# Mutations in a minibinder against a bacterial peptidase-domain protein

The target was a bacterial protein containing a peptidase S24/S26A/S26B/S26C domain. The site took in its N-terminal segment, several strands and the neighbouring loops.

Target sequence: MIDEKEVMAYVRMPACFMQGCSEDIVIFRADGGNHFTDYGIYEGMFLFFDRKKRFKKGSLSCYINTAGDERPKYKVSDKSIIGYRHFGRLVLTLRNYEV

Starting minibinder, 69 residues: NELEFKPLDPAEVLDKVKEYIEEYEKKGLELKKIFVMLDKDGNRIVVLRFVDKDTGDIILIIIKIKKKN

This is the structural model for those sequences.
Amino acid sequence: MIDEKEVMAYVRMPACFMQGCSEDIVIFRADGGNHFTDYGIYEGMFLFFDRKKRFKKGSLSCYINTAGDERPKYKVSDKSIIGYRHFGRLVLTLRNYEV
Amino acid sequence: NELEFKPLDPAEVLDKVKEYIEEYEKKGLELKKIFVMLDKDGNRIVVLRFVDKDTGDIILIIIKIKKKN
Repeated sequence: MIDEKEVMAYVRMPACFMQGCSEDIVIFRADGGNHFTDYGIYEGMFLFFDRKKRFKKGSLSCYINTAGDERPKYKVSDKSIIGYRHFGRLVLTLRNYEV
Repeated sequence: NELEFKPLDPAEVLDKVKEYIEEYEKKGLELKKIFVMLDKDGNRIVVLRFVDKDTGDIILIIIKIKKKN
């Protein structure tokens, strides 16, 4: 018998892990292959973007495009993307090294 | 390099995750945010972010809702 829903993970992080980060955090899961491996990003990781952090050279950020489609599109980059606005800077990642 | 995200409105999954929210709130956790996105296989990945009221710890409960069909 297979449940249609399952808890994949329970993660408890002491508040000090978020030191320097704002409360305005968006969390996305990296999916669709290994991209930005030179930044240590691999498929399946959870990526934390701080909406109060500005662009920083040498850091990844999430970018948003609301034009030409009803649903927003989100992309990761270390530099500006034509047609996209800066959304938040990557501040934390979670990786399971056994997968 | 192209890494994209396919977020969904949390309202689309509330009826399916309400039991988890209630369960963890009974344990003294306060829900702060819900994030929902599609994975490459069409499953819905739900991240429930809580704060432990006693410690200030951040708790994430990650739920996979399998694609029907």

All structures and outcomes here were computed, and none was measured in the lab. Each variant was made from the running best and compared with it, and all mutations were in the binder.

## Glutamine in place of Met37, methionine in place of Asp39

In the binder's first strand, Met37 lay against target Phe28 and Arg29, while Asp39 only grazed target Arg29 and Asp31. Predicted binding improved, and both mutations were carried forward. Gln37 kept the packing and added a hydrogen bond to the target's Arg29 backbone, and Met39 settled against target Arg29 and Asp31. Either gain may have helped.

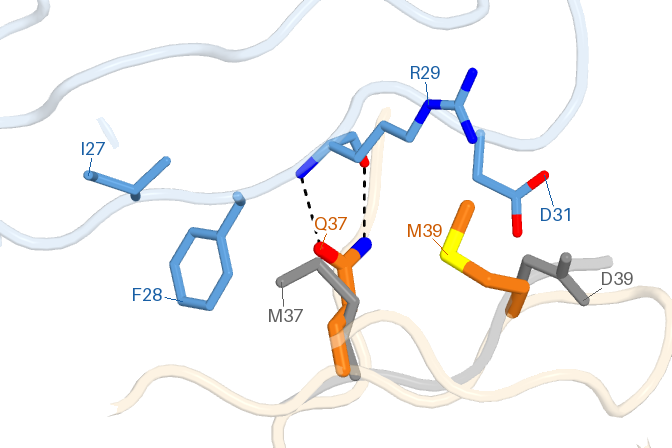
Glutamine in place of Met37 and methionine in place of Asp39, with old side chains gray, new ones orange, and target Phe28, Arg29 and Asp31 blue. In every panel, a dashed line is a polar contact in that particular model; the text follows the consensus of the predictions, so the two can differ.

## Lysine in place of Pro7, aspartate in place of Gln37

Pro7, in the binder's opening loop, rested on target Phe28 and Tyr74, and Gln37 on target Phe28 and Arg29. The variant was a poorer predicted binder. Lys7 still met both rings and hydrogen-bonded to the target's Ile27 backbone, while Asp37 kept its hydrogen bond but lost its packing. Losing that packing, or proline's rigidity, may have been the cost.

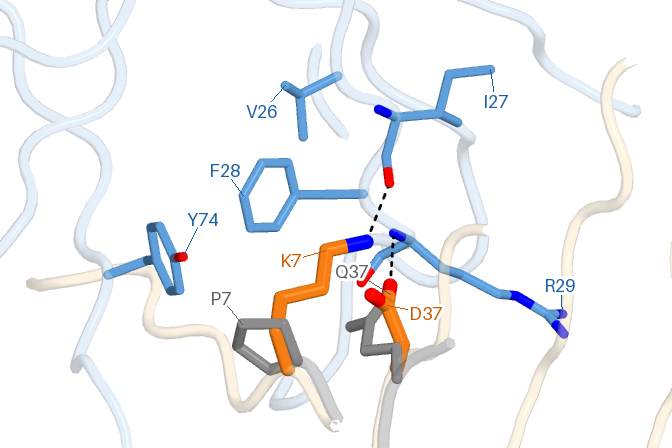
Lysine in place of Pro7 and aspartate in place of Gln37, near target Phe28, Arg29 and Tyr74.

## Aspartate in place of Glu4, phenylalanine in place of Tyr20

Binder Glu4 formed a salt bridge with target Lys75. Tyr20, on the binder's helix, touched target Ile2 and Val7 and hydrogen-bonded to target Asp3 and Glu6. Predicted binding was unchanged. Both replacements kept the packing without the polar bonds, suggesting that those bonds contributed little.

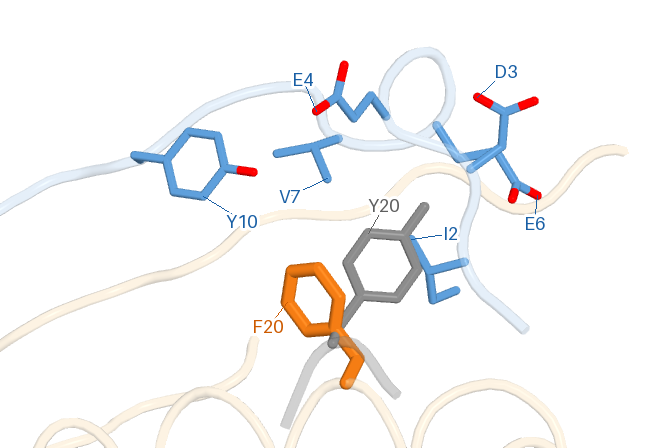
Phenylalanine in place of Tyr20, with target Ile2, Asp3, Glu6 and Val7.

## Glutamine in place of Leu8, phenylalanine in place of Ile62

Loop residue Leu8 hardly reached target Arg71. Ile62, in the binder's third strand, paired with the backbone of target Met8 and Ala9 and touched target Phe46. The mutations left predicted binding about the same. Gln8 stayed peripheral, while Phe62 traded packing against target Met8 for Val11. The ring was probably tolerated because the strands stayed paired and the contact stayed hydrophobic.

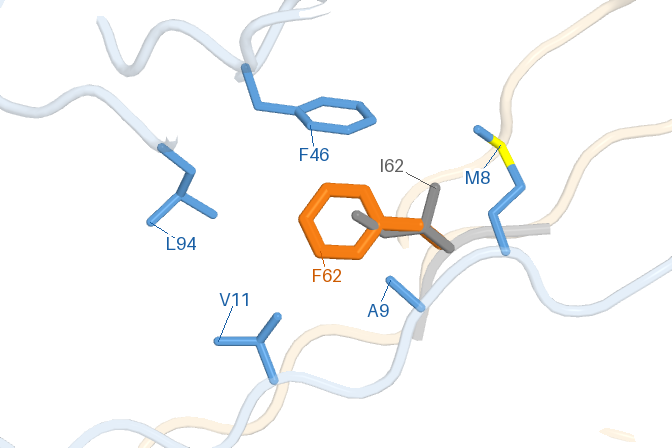
Phenylalanine in place of Ile62, with target Met8, Ala9, Val11 and Phe46.

## Glutamine in place of Leu3, leucine in place of Ile62

Binder Leu3 nestled among target Ala30, Phe36 and Val76, and Ile62 against target Met8, Ala9 and Phe46. Predicted binding was reduced. Both new residues kept those contacts, and Gln3 even hydrogen-bonded to the target's Asp31 backbone, although binder Asn1 let go of target Phe36. Burying a polar amide among hydrophobic groups may have been costly, but Leu62 could also have contributed.

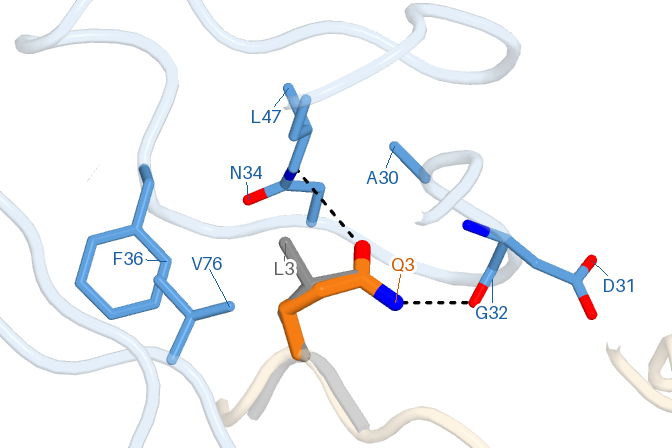
Glutamine in place of Leu3, with target Ala30, Asp31, Phe36 and Val76.

## Glutamine in place of Phe5, glycine in place of Asp52

Binder Phe5 sat in a pocket of target Phe28, Phe49, Cys62, Tyr74 and Val76, and second-strand Asp52 made a salt bridge with target Arg12. A poorer predicted binder resulted. Gln5 packed against target Phe28 alone, and Gly52 made no lasting contact. The underfilled hydrophobic pocket was a plausible cause, though its effect could not be separated from that of the lost salt bridge.

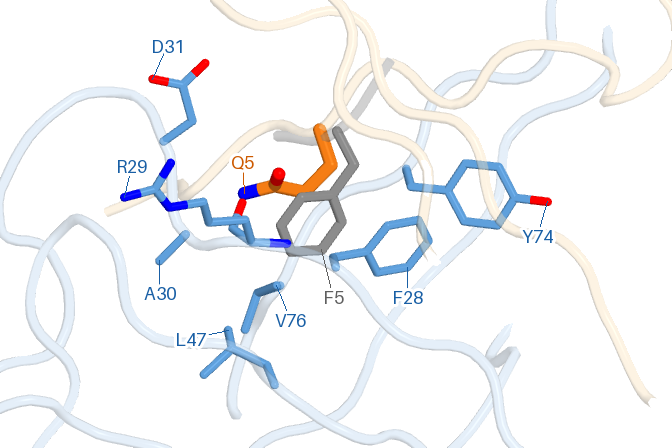
Glutamine in place of Phe5, with target Phe28, Tyr74 and Val76.

## Tyrosine in place of Arg49, valine in place of Ile59

Arg49, in the binder's second strand, only brushed target Glu23 and Ile25, while third-strand Ile59 lay against target Tyr10 and Arg12. This variant was a better predicted binder and became the running best. Tyr49 packed against target Ile27, Val59 kept isoleucine's partners, and binder Lys33 gained a hydrogen bond to the target's Glu23 backbone. An aromatic ring meeting a hydrophobic side chain was a likely benefit, although neither mutation was tried alone.

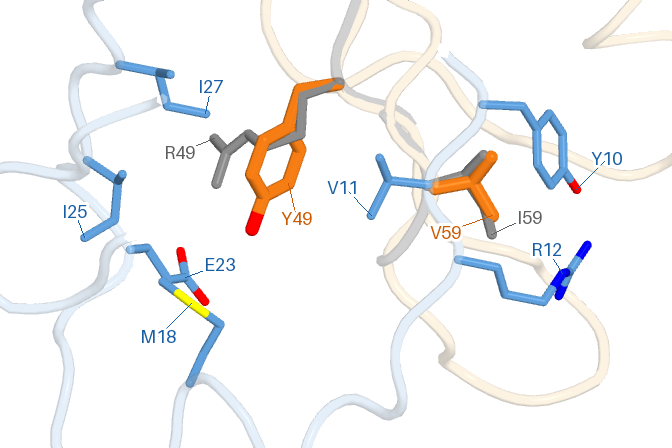
Tyrosine in place of Arg49 and valine in place of Ile59, near target Tyr10, Arg12 and Ile27.

## Aspartate in place of Phe5, isoleucine in place of Phe35

Binder Phe5 filled its pocket and paired with the backbone of target Tyr74, and first-strand Phe35 covered target Ile25, Val26 and Ile27. Predicted binding was greatly reduced. Asp5 retained only target Phe28, and Ile35 only target Ile27. The loop also lost its backbone bonds to target Tyr74 and Val76, suggesting that a charge at the hydrophobic pocket had dislodged it.

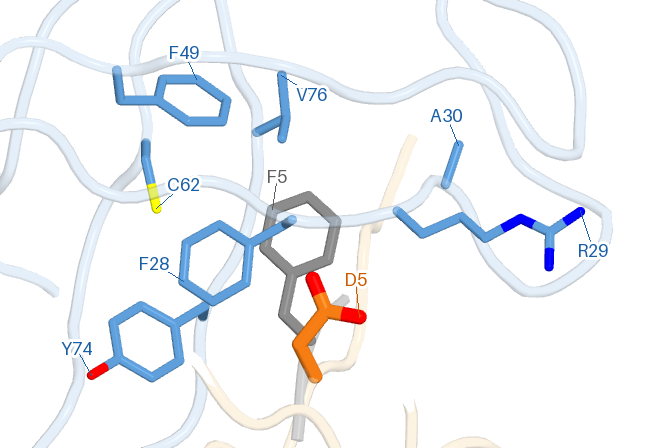
Aspartate in place of Phe5, with target Phe28, Phe49, Cys62, Tyr74 and Val76.

## Aspartate in place of both Glu19 and Phe35

Glu19, on the binder's helix, hydrogen-bonded to the backbone of target Met1 and Ile2, and Phe35 spanned target Ile25 to Ile27. There was no clear change in predicted binding. Asp19 had no stable partner, while Asp35 touched target Val26 and hydrogen-bonded to the target's Ile27 backbone. That bond may have offset the missing ring.

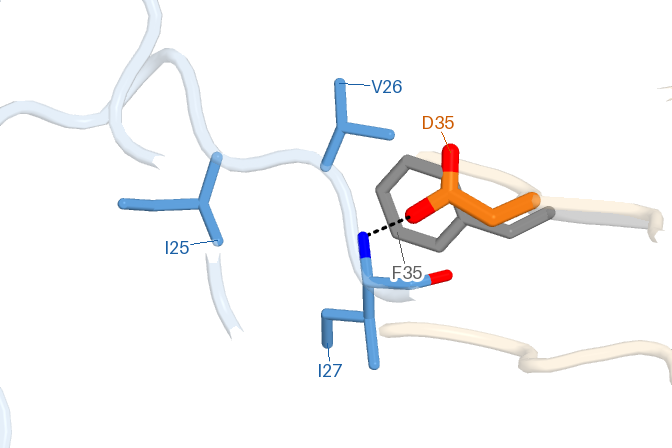
Aspartate in place of Phe35, with target Ile25, Val26 and Ile27.

## Isoleucine in place of Glu4, aspartate in place of Glu23

Binder Glu4 paired with the charge of target Lys75, and binder Glu23, on the helix, touched target Ile2. Predicted binding held steady. Ile4 only skimmed target Tyr74 and Lys75, and Asp23 fell out of contact, so neither glutamate appeared essential.

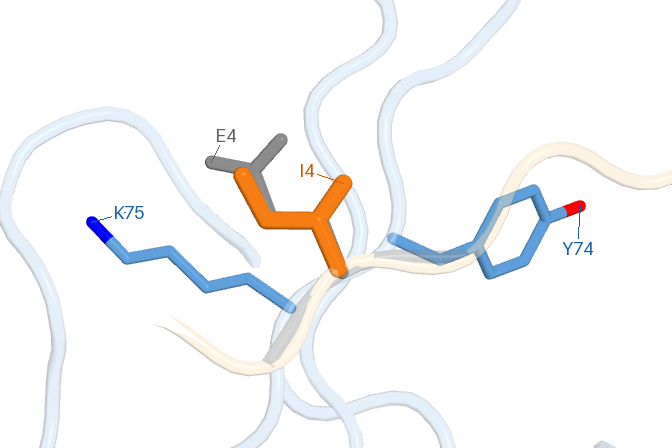
Isoleucine in place of Glu4, beside target Tyr74 and Lys75.

## Leucine in place of Tyr24, aspartate in place of Gln37

Tyr24, on the binder's helix, leaned on target Tyr10, and Gln37 on target Phe28 and Arg29. The variant matched the running best in predicted binding. Leu24 lost touch with the target, but Asp37 kept target Phe28 and the bond to the Arg29 backbone. This hinted that the earlier loss with Asp37 had depended on the accompanying Lys7.

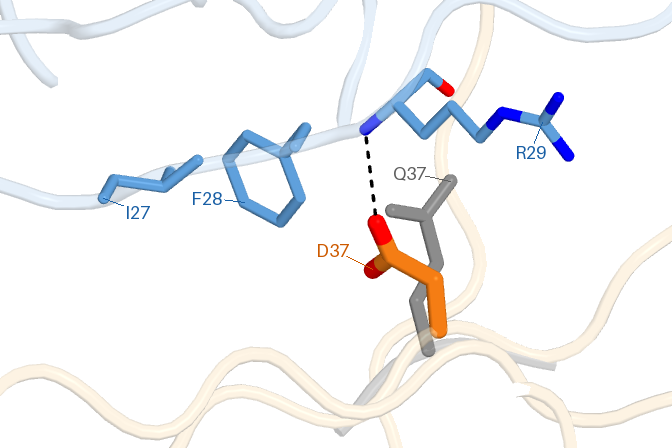
Aspartate in place of Gln37, with target Ile27, Phe28 and Arg29.

## Glutamate in place of Tyr20, lysine in place of Ile63

Binder Tyr20 contacted target Ile2, Asp3, Glu6 and Val7, and third-strand Ile63 touched target Glu6. Predicted binding was essentially unchanged. Glu20 exchanged tyrosine's contacts for a salt bridge with target Lys5, while Lys63 made only glancing contact. The target's N-terminal segment seemed able to accommodate quite different partners.

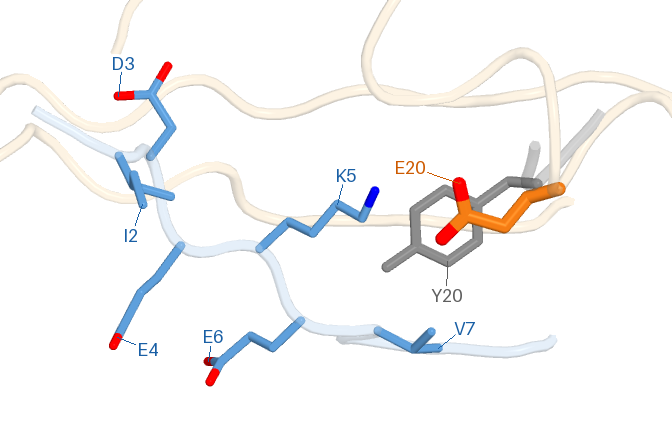
Glutamate in place of Tyr20, alongside target Ile2 to Val7.

## Aspartate in place of Glu19, leucine in place of Phe35

Binder Glu19 held the target's first two residues, and Phe35 lay across target Ile25 to Ile27. Predicted binding stayed level. Asp19 still reached target Met1 and Ile2, and Leu35 kept target Val26 and Ile27. Position 35 apparently did not need an aromatic ring.

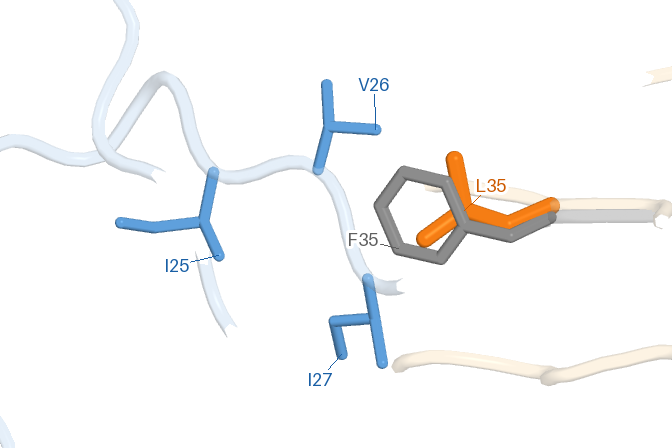
Leucine in place of Phe35, with target Ile25, Val26 and Ile27.

## Aspartate in place of Gln37, valine in place of Gly56

Binder Gln37 met target Phe28 and Arg29, while Gly56, in the third strand, scarcely touched target Ala15. This was a far poorer predicted binder. It could not be placed reliably on the target, so no contacts explained the loss. Since Asp37 had been tolerated once, suspicion fell on Val56 or the combination, as glycine permits backbone shapes that valine resists.

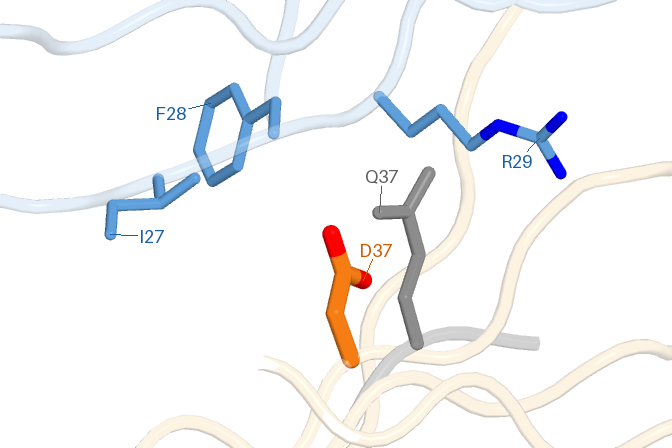
Aspartate in place of Gln37, with target Ile27, Phe28 and Arg29.

## Alanine in place of Pro7, aspartate in place of Glu19

Binder Pro7 touched target Phe28 and Tyr74, and Glu19 bonded to target Met1 and Ile2. The variant was a comparable predicted binder. Ala7 kept both aromatic partners, while Asp19 disengaged. A small nonpolar residue seemed sufficient at position 7, which argued against lost rigidity alone explaining the Lys7 variant.

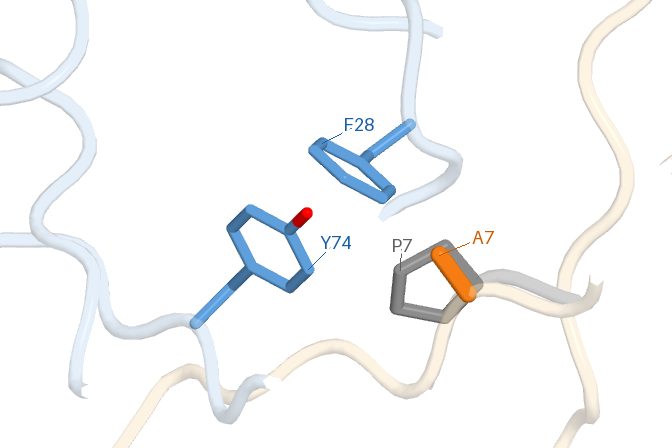
Alanine in place of Pro7, beside target Phe28 and Tyr74.

## Isoleucine in place of Leu3, tryptophan in place of Gln37

Binder Leu3 contacted target Ala30, Phe36 and Val76, and Gln37 hydrogen-bonded to the target's Arg29 backbone. Together the mutations sharply reduced predicted binding. Ile3 exchanged target Ala30 for His35, while Trp37 reached target Phe46 but lost the hydrogen bond. Isoleucine's branching near the backbone, tryptophan's bulk, or both may have disturbed the fit around target Arg29 and Ala30.

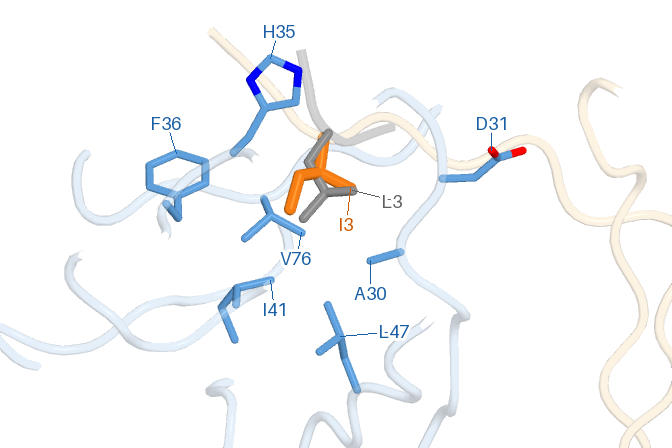
Isoleucine in place of Leu3, with target Ala30, His35, Phe36 and Val76.

## Leucine in place of Phe5, phenylalanine in place of Tyr20

Binder Phe5 occupied the hydrophobic pocket, and Tyr20 lay along the target's N-terminal segment. Predicted binding remained about the same. Leu5 packed only against target Phe28 and Val76 but preserved the backbone bond to target Tyr74, and Phe20 again kept tyrosine's packing. Set beside the glutamine and aspartate variants, this suggested that position 5 needed hydrophobicity more than a ring.

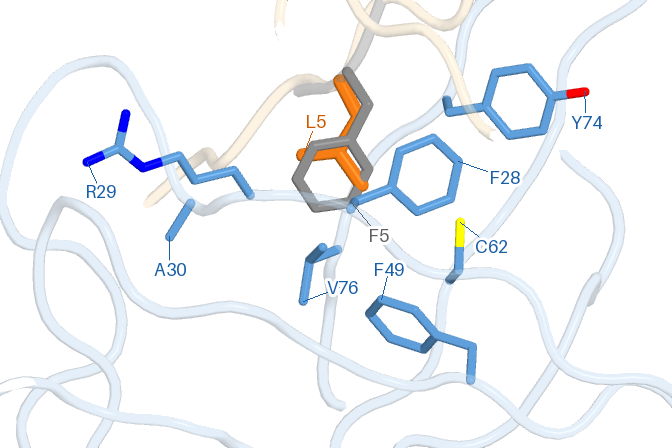
Leucine in place of Phe5, with target Phe28, Phe49, Tyr74 and Val76.

## Methionine in place of Leu3, asparagine in place of Lys40

Binder Leu3 sat against target Ala30, Phe36 and Val76, and loop residue Lys40 bonded through its backbone to target Asp31. Predicted binding was unchanged. Met3 kept all of leucine's partners and added target His35, probably fitting because it is flexible and nonpolar. Asn40 preserved the backbone bond, which did not require lysine's side chain.

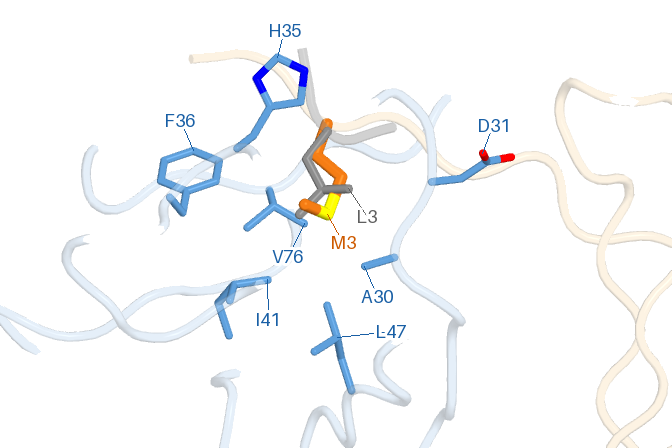
Methionine in place of Leu3, with target Ala30, His35, Phe36 and Val76.

## The overall best and what the target wanted

The overall best carried glutamine in place of Met37, methionine in place of Asp39, tyrosine in place of Arg49 and valine in place of Ile59. It was a far better predicted binder than the start, with a confidently modelled interface.

Final sequence: NELEFKPLDPAEVLDKVKEYIEEYEKKGLELKKIFVQLMKDGNRIVVLYFVDKDTGDIVLIIIKIKKKN

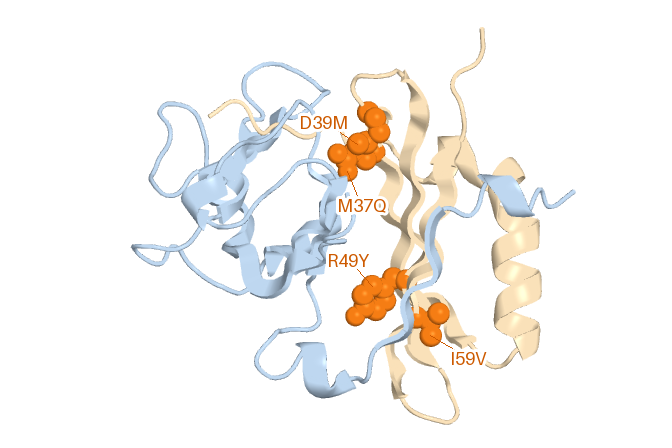
The final complex, with the target pale blue, the binder pale orange and the mutated side chains as orange spheres.

The predictions favored an opening loop paired with the backbone of target Tyr74 and Val76 and anchored by nonpolar side chains: leucine or methionine at binder position 3, phenylalanine or leucine at 5, and proline or alanine at 7. In the best design, binder residues 58, 60, 62 and 64 also paired with the target's backbone between Glu6 and Met13. On the binder's sheet, the favored pairs were Gln37 with Met39, facing target Phe28, Arg29 and Asp31, and Tyr49 with Val59, the tyrosine meeting target Ile27. The tested helix positions and binder position 4 were permissive, and position 35 accepted leucine or aspartate.

The predictions argued against polar residues at binder positions 3 and 5, above all aspartate at 5. They also warned against Ile3 with Trp37, and against Lys7 or Val56 alongside Asp37. Because every mutation came with a partner, these preferences for single positions remained inferences.